The target was a DUF6950 domain-containing protein from Alphaproteobacteria.

Target sequence: MSRADRLRVFLSRLEGKPVIWGRDDCSAAPALWWSEETGIPVRLPVYSSKEEADAIRNRMGGLSEAWQQIADQVGAVERFWTLQNPPEAGDVGIVRTRLYGEIGGICGAGGILIVRKDNGGWHPFGPIREYVKVFATP

Starting nanobody, numbered sequentially along the chain: ELQLVESGGGLVQAGGSLTVSCAASGRTFSILIMGWSRQAPGKERELVAVIFSGGGTSYADTVKGRFTISRDNAKNTLYLQMNSLKPEDTAMYYCAAELWDRGNTVYWGQGTQVTVSG

Modelled complex:
Amino acid sequence: MSRADRLRVFLSRLEGKPVIWGRDDCSAAPALWWSEETGIPVRLPVYSSKEEADAIRNRMGGLSEAWQQIADQVGAVERFWTLQNPPEAGDVGIVRTRLYGEIGGICGAGGILIVRKDNGGWHPFGPIREYVKVFATP
Amino acid sequence: ELQLVESGGGLVQAGGSLTVSCAASGRTFSILIMGWSRQAPGKERELVAVIFSGGGTSYADTVKGRFTISRDNAKNTLYLQMNSLKPEDTAMYYCAAELWDRGNTVYWGQGTQVTVSG
Repeated sequence: MSRADRLRVFLSRLEGKPVIWGRDDCSAAPALWWSEETGIPVRLPVYSSKEEADAIRNRMGGLSEAWQQIADQVGAVERFWTLQNPPEAGDVGIVRTRLYGEIGGICGAGGILIVRKDNGGWHPFGPIREYVKVFATP
Repeated sequence: ELQLVESGGGLVQAGGSLTVSCAASGRTFSILIMGWSRQAPGKERELVAVIFSGGGTSYADTVKGRFTISRDNAKNTLYLQMNSLKPEDTAMYYCAAELWDRGNTVYWGQGTQVTVSG
């Protein structure tokens, strides 16, 4: 089974299912995918609500800093990217929005970022032209 | 092109409620985030509330618990329900949208005036 097939299966498993904060919410779902695809356990901070997640993120210095600390723990490596050579499908990435700030997701093909929806499923958007960080999924 | 048109502003007494609306037309498929900003005379524009296409919301501390942002996807209309209004909420309220396929570009409406007396 290809990575693309495994990603499709992963995304379909969460389709139509509201998030469980601390397990498969928008910040956690990319880490869950990364851990499942690599076989490397990832230990997330413990939280069970959006408010707790926001508080933890703020204490860690923001979403990108929180992800960097987790990446350091598990040995995840940043991937170099360009507009012509975007992140690979299955990588995990963070982008900065003008109206909100940083959001995280799973990279799809062609510069797409796949973001977990609170009410269930996924919202793809892009093509992304600039990332704050991209972590490779080896 | 995306167009944003606000409506529903007006004069309201302190402690009262008001809903402002924003109709979006054009490239609405590409909207990632919509939001409301406000600008009082002599002040900088400040972001009040945002809603993601997936339903997540975020609010400025000054309005949290009093204002509710919502979206009717079938009508491509954004709402801001404002309760327990204070004179300091008096401002021009602007609808904003950020598109996922346009980088750092935010589209703005022309605004609707909200005036809170008392």

All structures and changes in binding described here were computed, and none was checked by experiment.

## Round 1: E to W at position 98

The first swap was E to W at position 98, in CDR3. The glutamate had rested against target T97, R98 and L99 and hydrogen-bonded to the backbone of the latter two. The variant scored far below the starting design, which remained the parent, the design on which the next swap was made. No reliable binding pose emerged. Tryptophan cannot accept hydrogen bonds as a carboxylate does, so it probably lost the hold on this target loop.

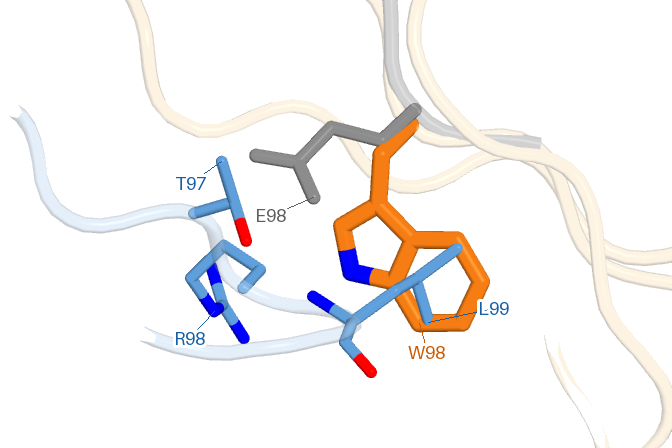
E to W at position 98, overlaid on the parent's pose by target T97, R98 and L99, with the old side chain gray, the new one orange and target residues blue. In every panel, a dashed line is a polar contact in that particular model; a bond that most other predictions lack is treated as absent in the text.

## Round 2: N to Y at position 104

Farther along CDR3, N104 touched target R98 and bonded to it through the binder's backbone. Changing N to Y at position 104 was predicted to be deleterious, and the parent was kept. The variant could not be placed on the target with confidence, so crowding by the aromatic ring was only a possible explanation.

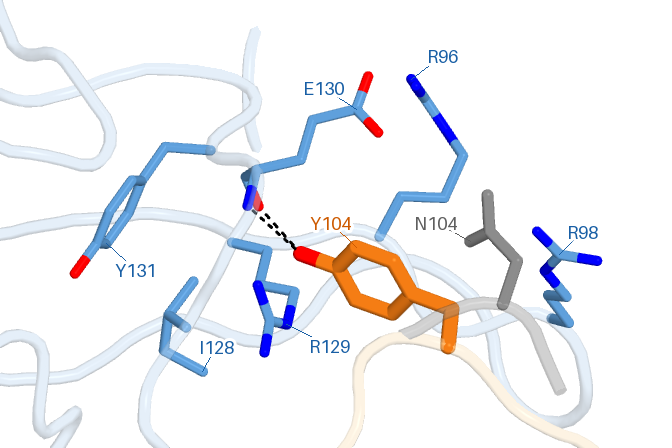
N to Y at position 104, with target R96, R98 and I128 through Y131.

## Round 3: G to P at position 35

G to P at position 35 altered a CDR1 residue that had no consistent contact with the target. It underperformed the parent badly in silico and was dropped. The complex had no dependable pose. Proline restricts the backbone and removes an amide hydrogen, so it may have disturbed the nanobody's own fold beneath the binding surface.

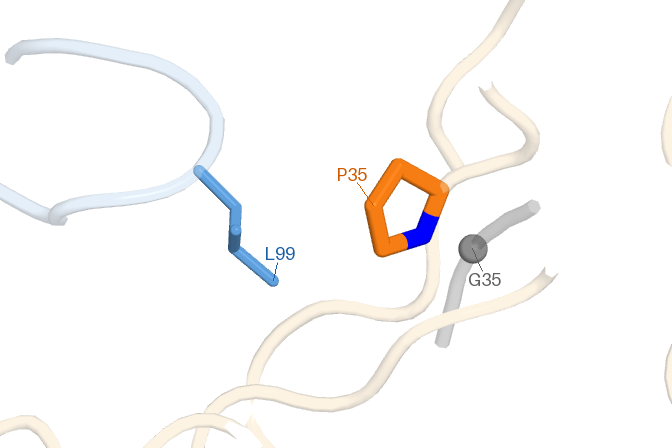
G to P at position 35, with target L99.

## Round 4: G to D at position 56

In CDR2, G56 only grazed target D118. Swapping G to D at position 56 was expected to enhance affinity, and this variant became the parent. The aspartate lay against D118 and hydrogen-bonded to its backbone. That bond apparently outweighed both the closeness of two negative charges and the loss of packing elsewhere, between binder L47, S53 and W100 and target L99, H123 and F125, respectively.

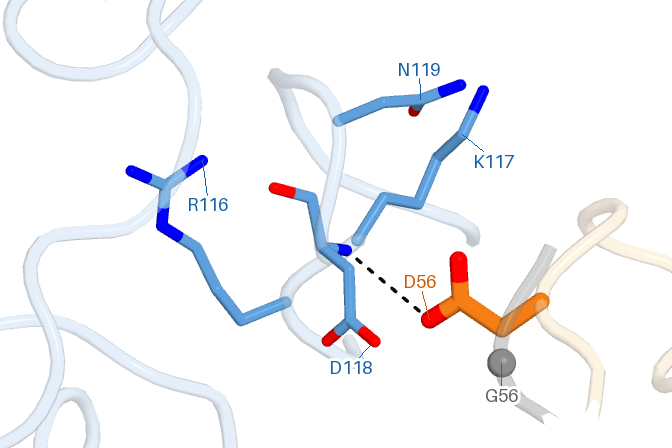
G to D at position 56, beside target R116, K117, D118 and N119.

## Round 5: F to W at position 52

The next swap, F to W at position 52, enlarged a CDR2 ring that sat against target Y100 and I103. The result was far inferior by the score and was set aside. Tryptophan kept both partners and reached target T97. Binder V50 also gained contact with target Y100, and binder N104 bonded to the backbone of target R96, while binder W100 left target P127. These contacts did not explain so large a decline, although the bigger ring may have fitted with strain.

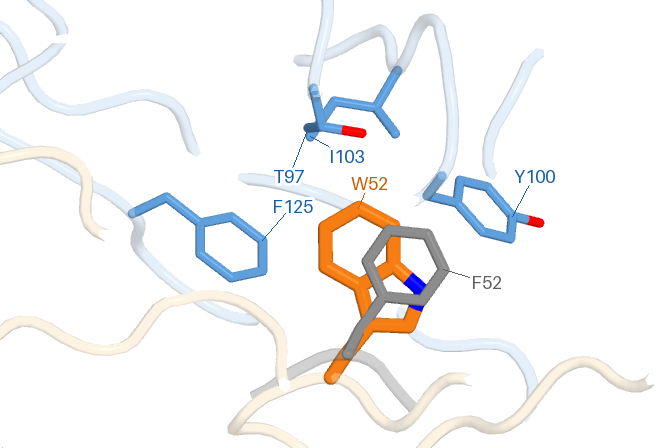
F to W at position 52, among target T97, Y100, I103 and F125.

## Round 6: V to G at position 50

V50 of CDR2 made only light contact with target L99 and Y100. Replacing it, V to G at position 50, was expected to reduce affinity sharply, so valine stayed. Glycine remained marginally in touch with both residues, but the nanobody shifted. Despite some new packing, binder D56 lost its bond to target D118, and binder W100 lost target G126 and P127. The valine had probably helped to set the angle of the whole binding face.

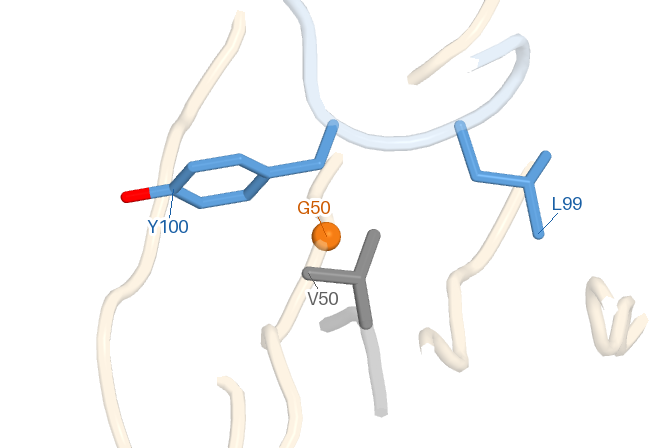
V to G at position 50, near target L99 and Y100.

## Round 7: D to S at position 56

D to S at position 56 removed the aspartate that bonded to the backbone of target D118 while lying near its like charge. The variant scored below the parent and was not retained. Serine still formed a hydrogen bond with D118, but no longer with its backbone. Relief from repulsion seemingly did not repay the loss of that particular bond.

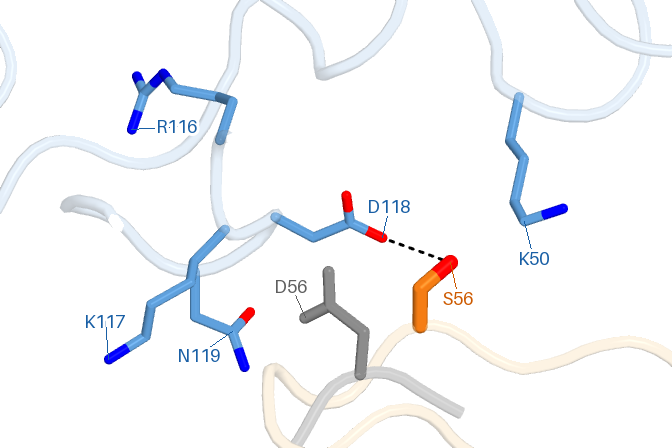
D to S at position 56, with target K50 and R116 through N119.

## Round 8: D to N at position 56

The same aspartate, with its backbone bond to target D118, was next changed from D to N at position 56. This design outperformed the parent in silico and took its place. Asparagine bonded to the backbone of both target R116 and D118 and nestled against K117 and D118, while binder S53 regained its packing with target H123. The amide probably suited the site because it kept the reach of aspartate, shed the charge and could donate hydrogen bonds as well as accept them.

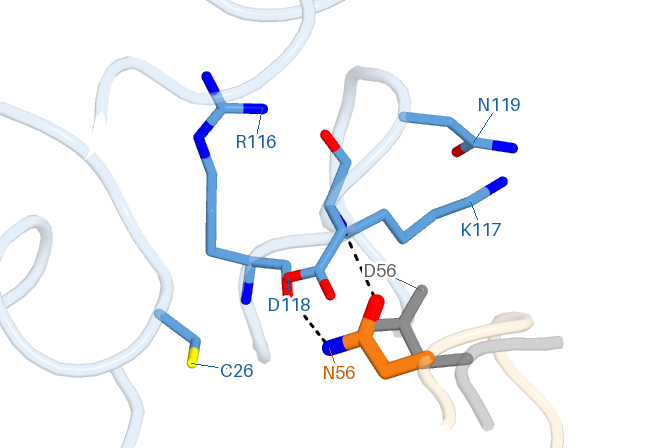
D to N at position 56, with target C26 and R116 through N119.

## Round 9: S to A at position 58

S58 in CDR2 leaned on target Y100. The swap of S to A at position 58 was predicted to be neutral, and the parent stood. Alanine made the same contact, which suggested that the serine hydroxyl contributed little.

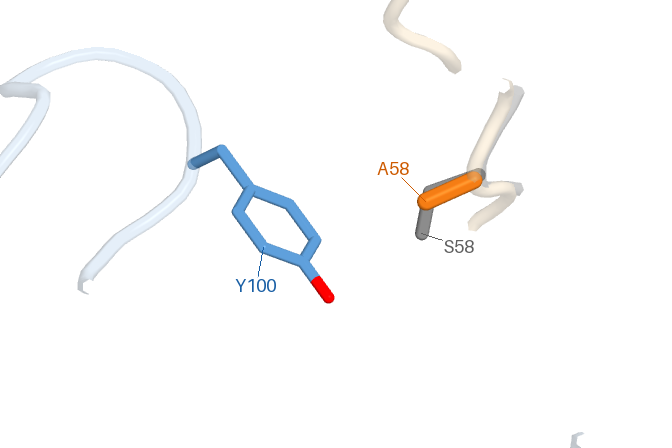
S to A at position 58, next to target Y100.

## Round 10: E to Y at position 98

E to Y at position 98 replaced the glutamate that lay along target T97 to L99 and bonded to that loop's backbone. A large loss of affinity was predicted, and the swap was discarded. As with tryptophan, no trustworthy pose was found. A hydroxyl on a bulky ring was apparently no substitute for the carboxylate.

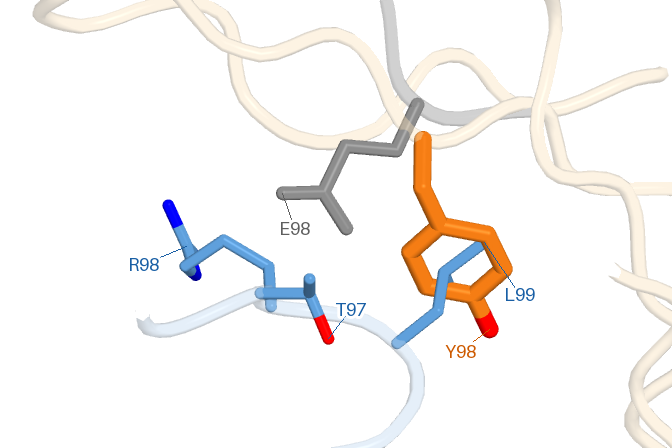
E to Y at position 98, overlaid on the parent's pose by target T97, R98 and L99.

## Round 11: N to R at position 56

The parent's N56 bonded to the backbone of target R116 and D118 and touched K117. With N to R at position 56, the design scored far below the parent, so asparagine was kept. In a shifted pose, arginine formed a salt bridge with target D54 and a hydrogen bond with target Y100, but came close to the target's positive K50 and R57. The long side chain had given up the backbone bonds and entered a patch of mixed charge, probably a poor exchange.

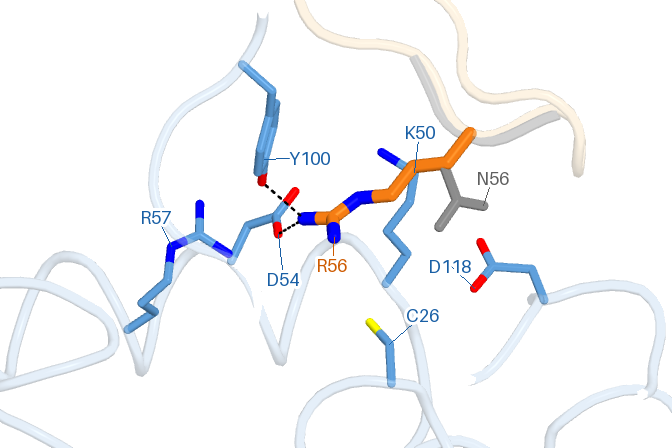
N to R at position 56, with the parent overlaid on the new pose, near target K50, D54, R57, Y100 and D118.

## Round 12: L to F at position 32

In CDR1, L to F at position 32 changed a residue that rested on target F125. The variant scored about level with the parent and was not adopted. Phenylalanine made no lasting target contact, and binder S53 lost its packing with target H123. However, binder I33 took up F125 and binder V50 met target L99 and Y100, which may have balanced the losses.

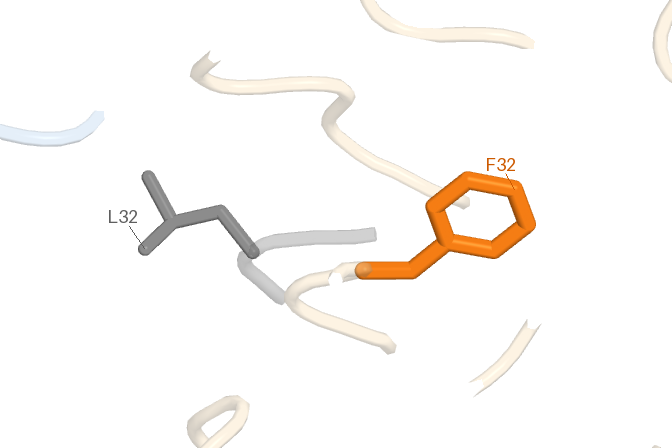
L to F at position 32, with the parent overlaid on the new pose and no target residue near enough to draw.

## Round 13: A to S at position 97

Binder A97, at the base of CDR3, just brushed target L99. A to S at position 97 left predicted affinity essentially unchanged, and alanine stayed. Serine was equally peripheral, so its hydroxyl probably had little to act on. Elsewhere, binder I33 replaced L32 against target F125, and binder V50 gained contact with target L99 and Y100.

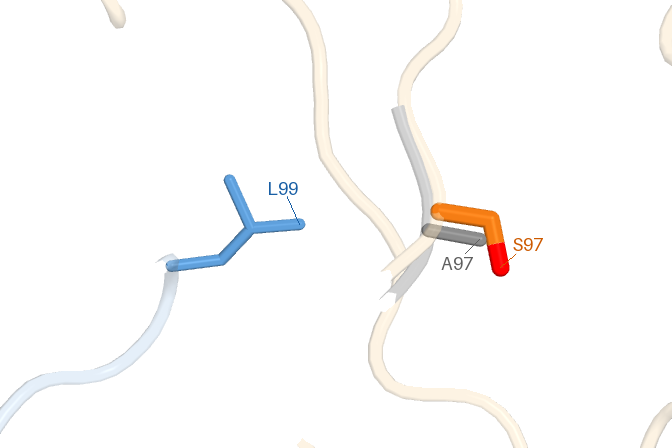
A to S at position 97, near target L99.

## Round 14: N to A at position 104

N to A at position 104 trimmed the CDR3 residue whose backbone bonded to target R98. The two designs performed alike in silico, and the parent was retained. Alanine touched R98 without the hydrogen bond. Together with round 2, this suggested that the position could do without asparagine but had limited room for a large ring.

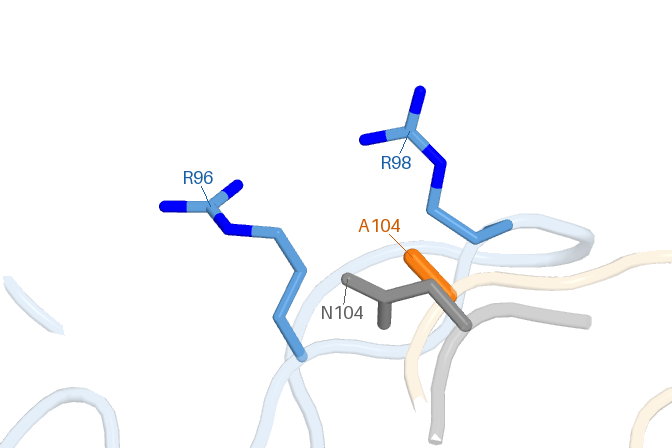
N to A at position 104, beside target R96 and R98.

## Round 15: E to S at position 98

E to S at position 98 put a small polar residue in place of the glutamate bonded to the backbone of target R98 and L99. It was predicted to be strongly deleterious and went no further. Again the pose was uncertain. Since small and large replacements had fared alike, bulk alone was an unlikely cause, and the loop more probably needed the reach and hydrogen bonding of glutamate.

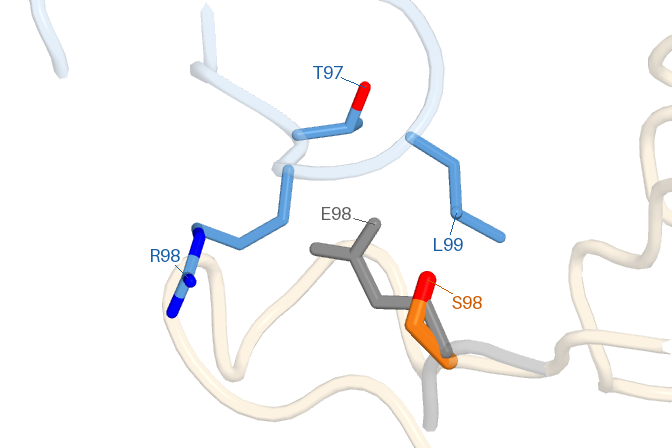
E to S at position 98, overlaid on the parent's pose by target T97, R98 and L99.

## Round 16: V to Y at position 106

V106 of CDR3 lay against target R98 and L99. The variant with V to Y at position 106 was inferior by the score, leaving the parent in place. Tyrosine kept both partners, and binder V50 gained contact with target L99 and Y100. The contacts offered no clear reason for the decline.

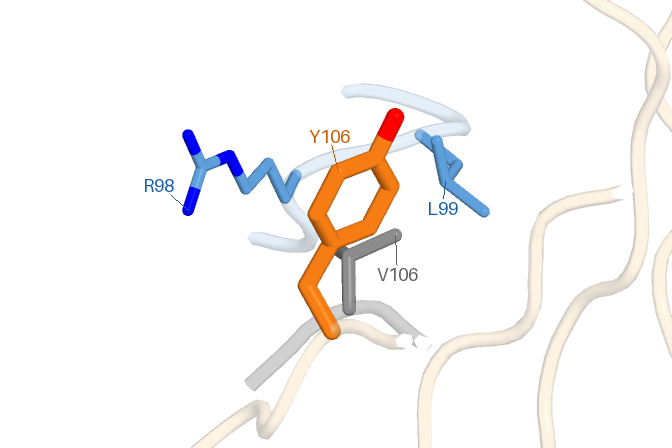
V to Y at position 106, against target R98 and L99.

## Round 17: L to I at position 32

L to I at position 32 exchanged the CDR1 leucine on target F125 for its isomer. The swap was predicted to be beneficial and was carried into a new parent. Isoleucine held on to F125, which binder F52 now touched as well, while binder V50 reached target Y100 and binder W100 reached target I128. Branching closer to the backbone may have let the surrounding hydrophobic side chains settle more snugly.

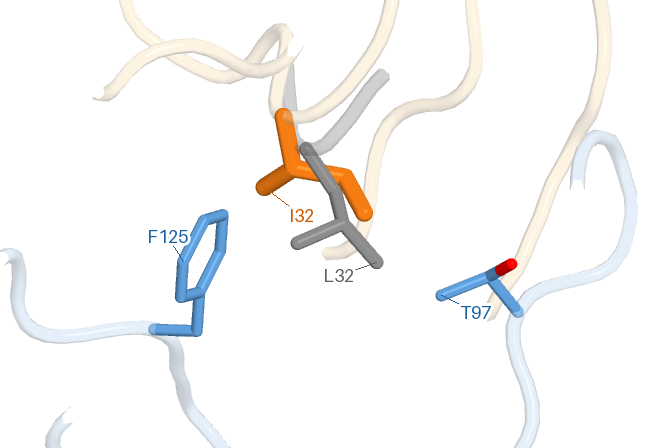
L to I at position 32, with target T97 and F125.

## Round 18: G to D at position 54

G54 in CDR2 had only glancing contact with target K117, H123 and F125. G to D at position 54 underperformed the parent by a wide margin in silico, and glycine was kept. The aspartate pressed against K117 and H123, but binder S53 lost its packing with H123, and binder N56 lost both K117 and its bond to the backbone of target R116. The added side chain seemed to have displaced its neighbors, despite the attraction that a lysine might offer.

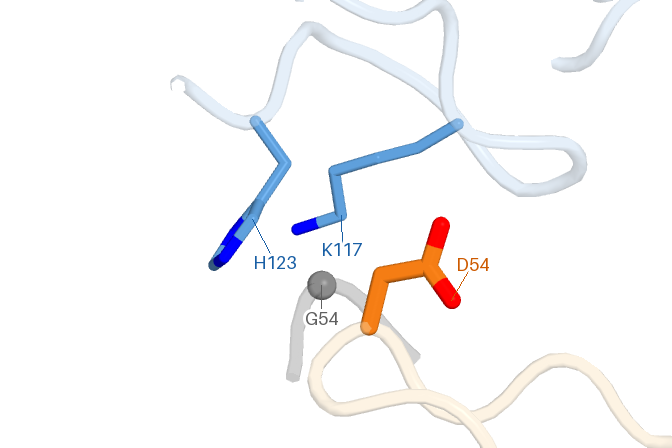
G to D at position 54, beside target K117 and H123.

## The resulting design

The best design was that of round 17, which differed from the start by L to I at position 32 and G to N at position 56, the latter reached by way of aspartate. It scored far above the starting nanobody, and its interface was predicted with confidence.

Final sequence: ELQLVESGGGLVQAGGSLTVSCAASGRTFSIIIMGWSRQAPGKERELVAVIFSGGNTSYADTVKGRFTISRDNAKNTLYLQMNSLKPEDTAMYYCAAELWDRGNTVYWGQGTQVTVSG

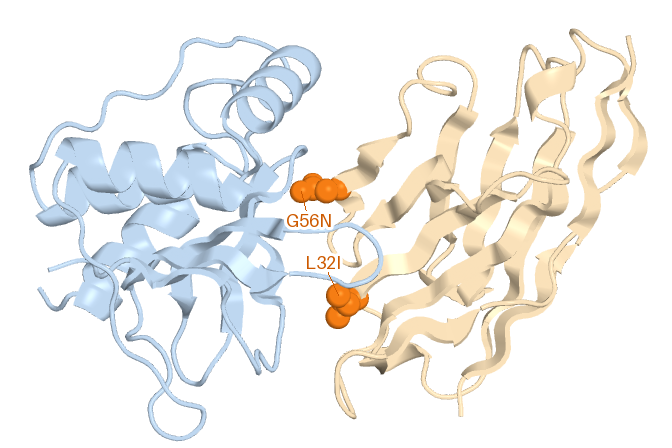
The whole final complex, with the target pale blue, the binder pale orange and the side chains that differ from the start as orange spheres.

## What the predictions favored

The predictions favored a binder that hydrogen-bonded to two stretches of target backbone. Glutamate at binder position 98 engaged target R98 and L99, and none of its tested replacements came close. Asparagine at position 56 engaged target R116 and D118, where a neutral amide was preferred to aspartate, glycine, serine or arginine.

Around these bonds, the preference was for hydrophobic side chains of fitting size: binder I32 on target F125, F52 among target Y100, I103 and F125, V50 on target Y100, and V106 against target R98 and L99. Binder I33, S53, A96, W100 and W108 also lined the modelled interface but were never varied. Positions 58, 97 and 104 each tolerated a small replacement.

The predictions argued against larger aromatic residues at binder positions 52, 104 and 106, and against removing the side chain at 50. They also favored keeping glycine over proline at 35 and over aspartate at 54, even though those glycines made little or no contact with the target.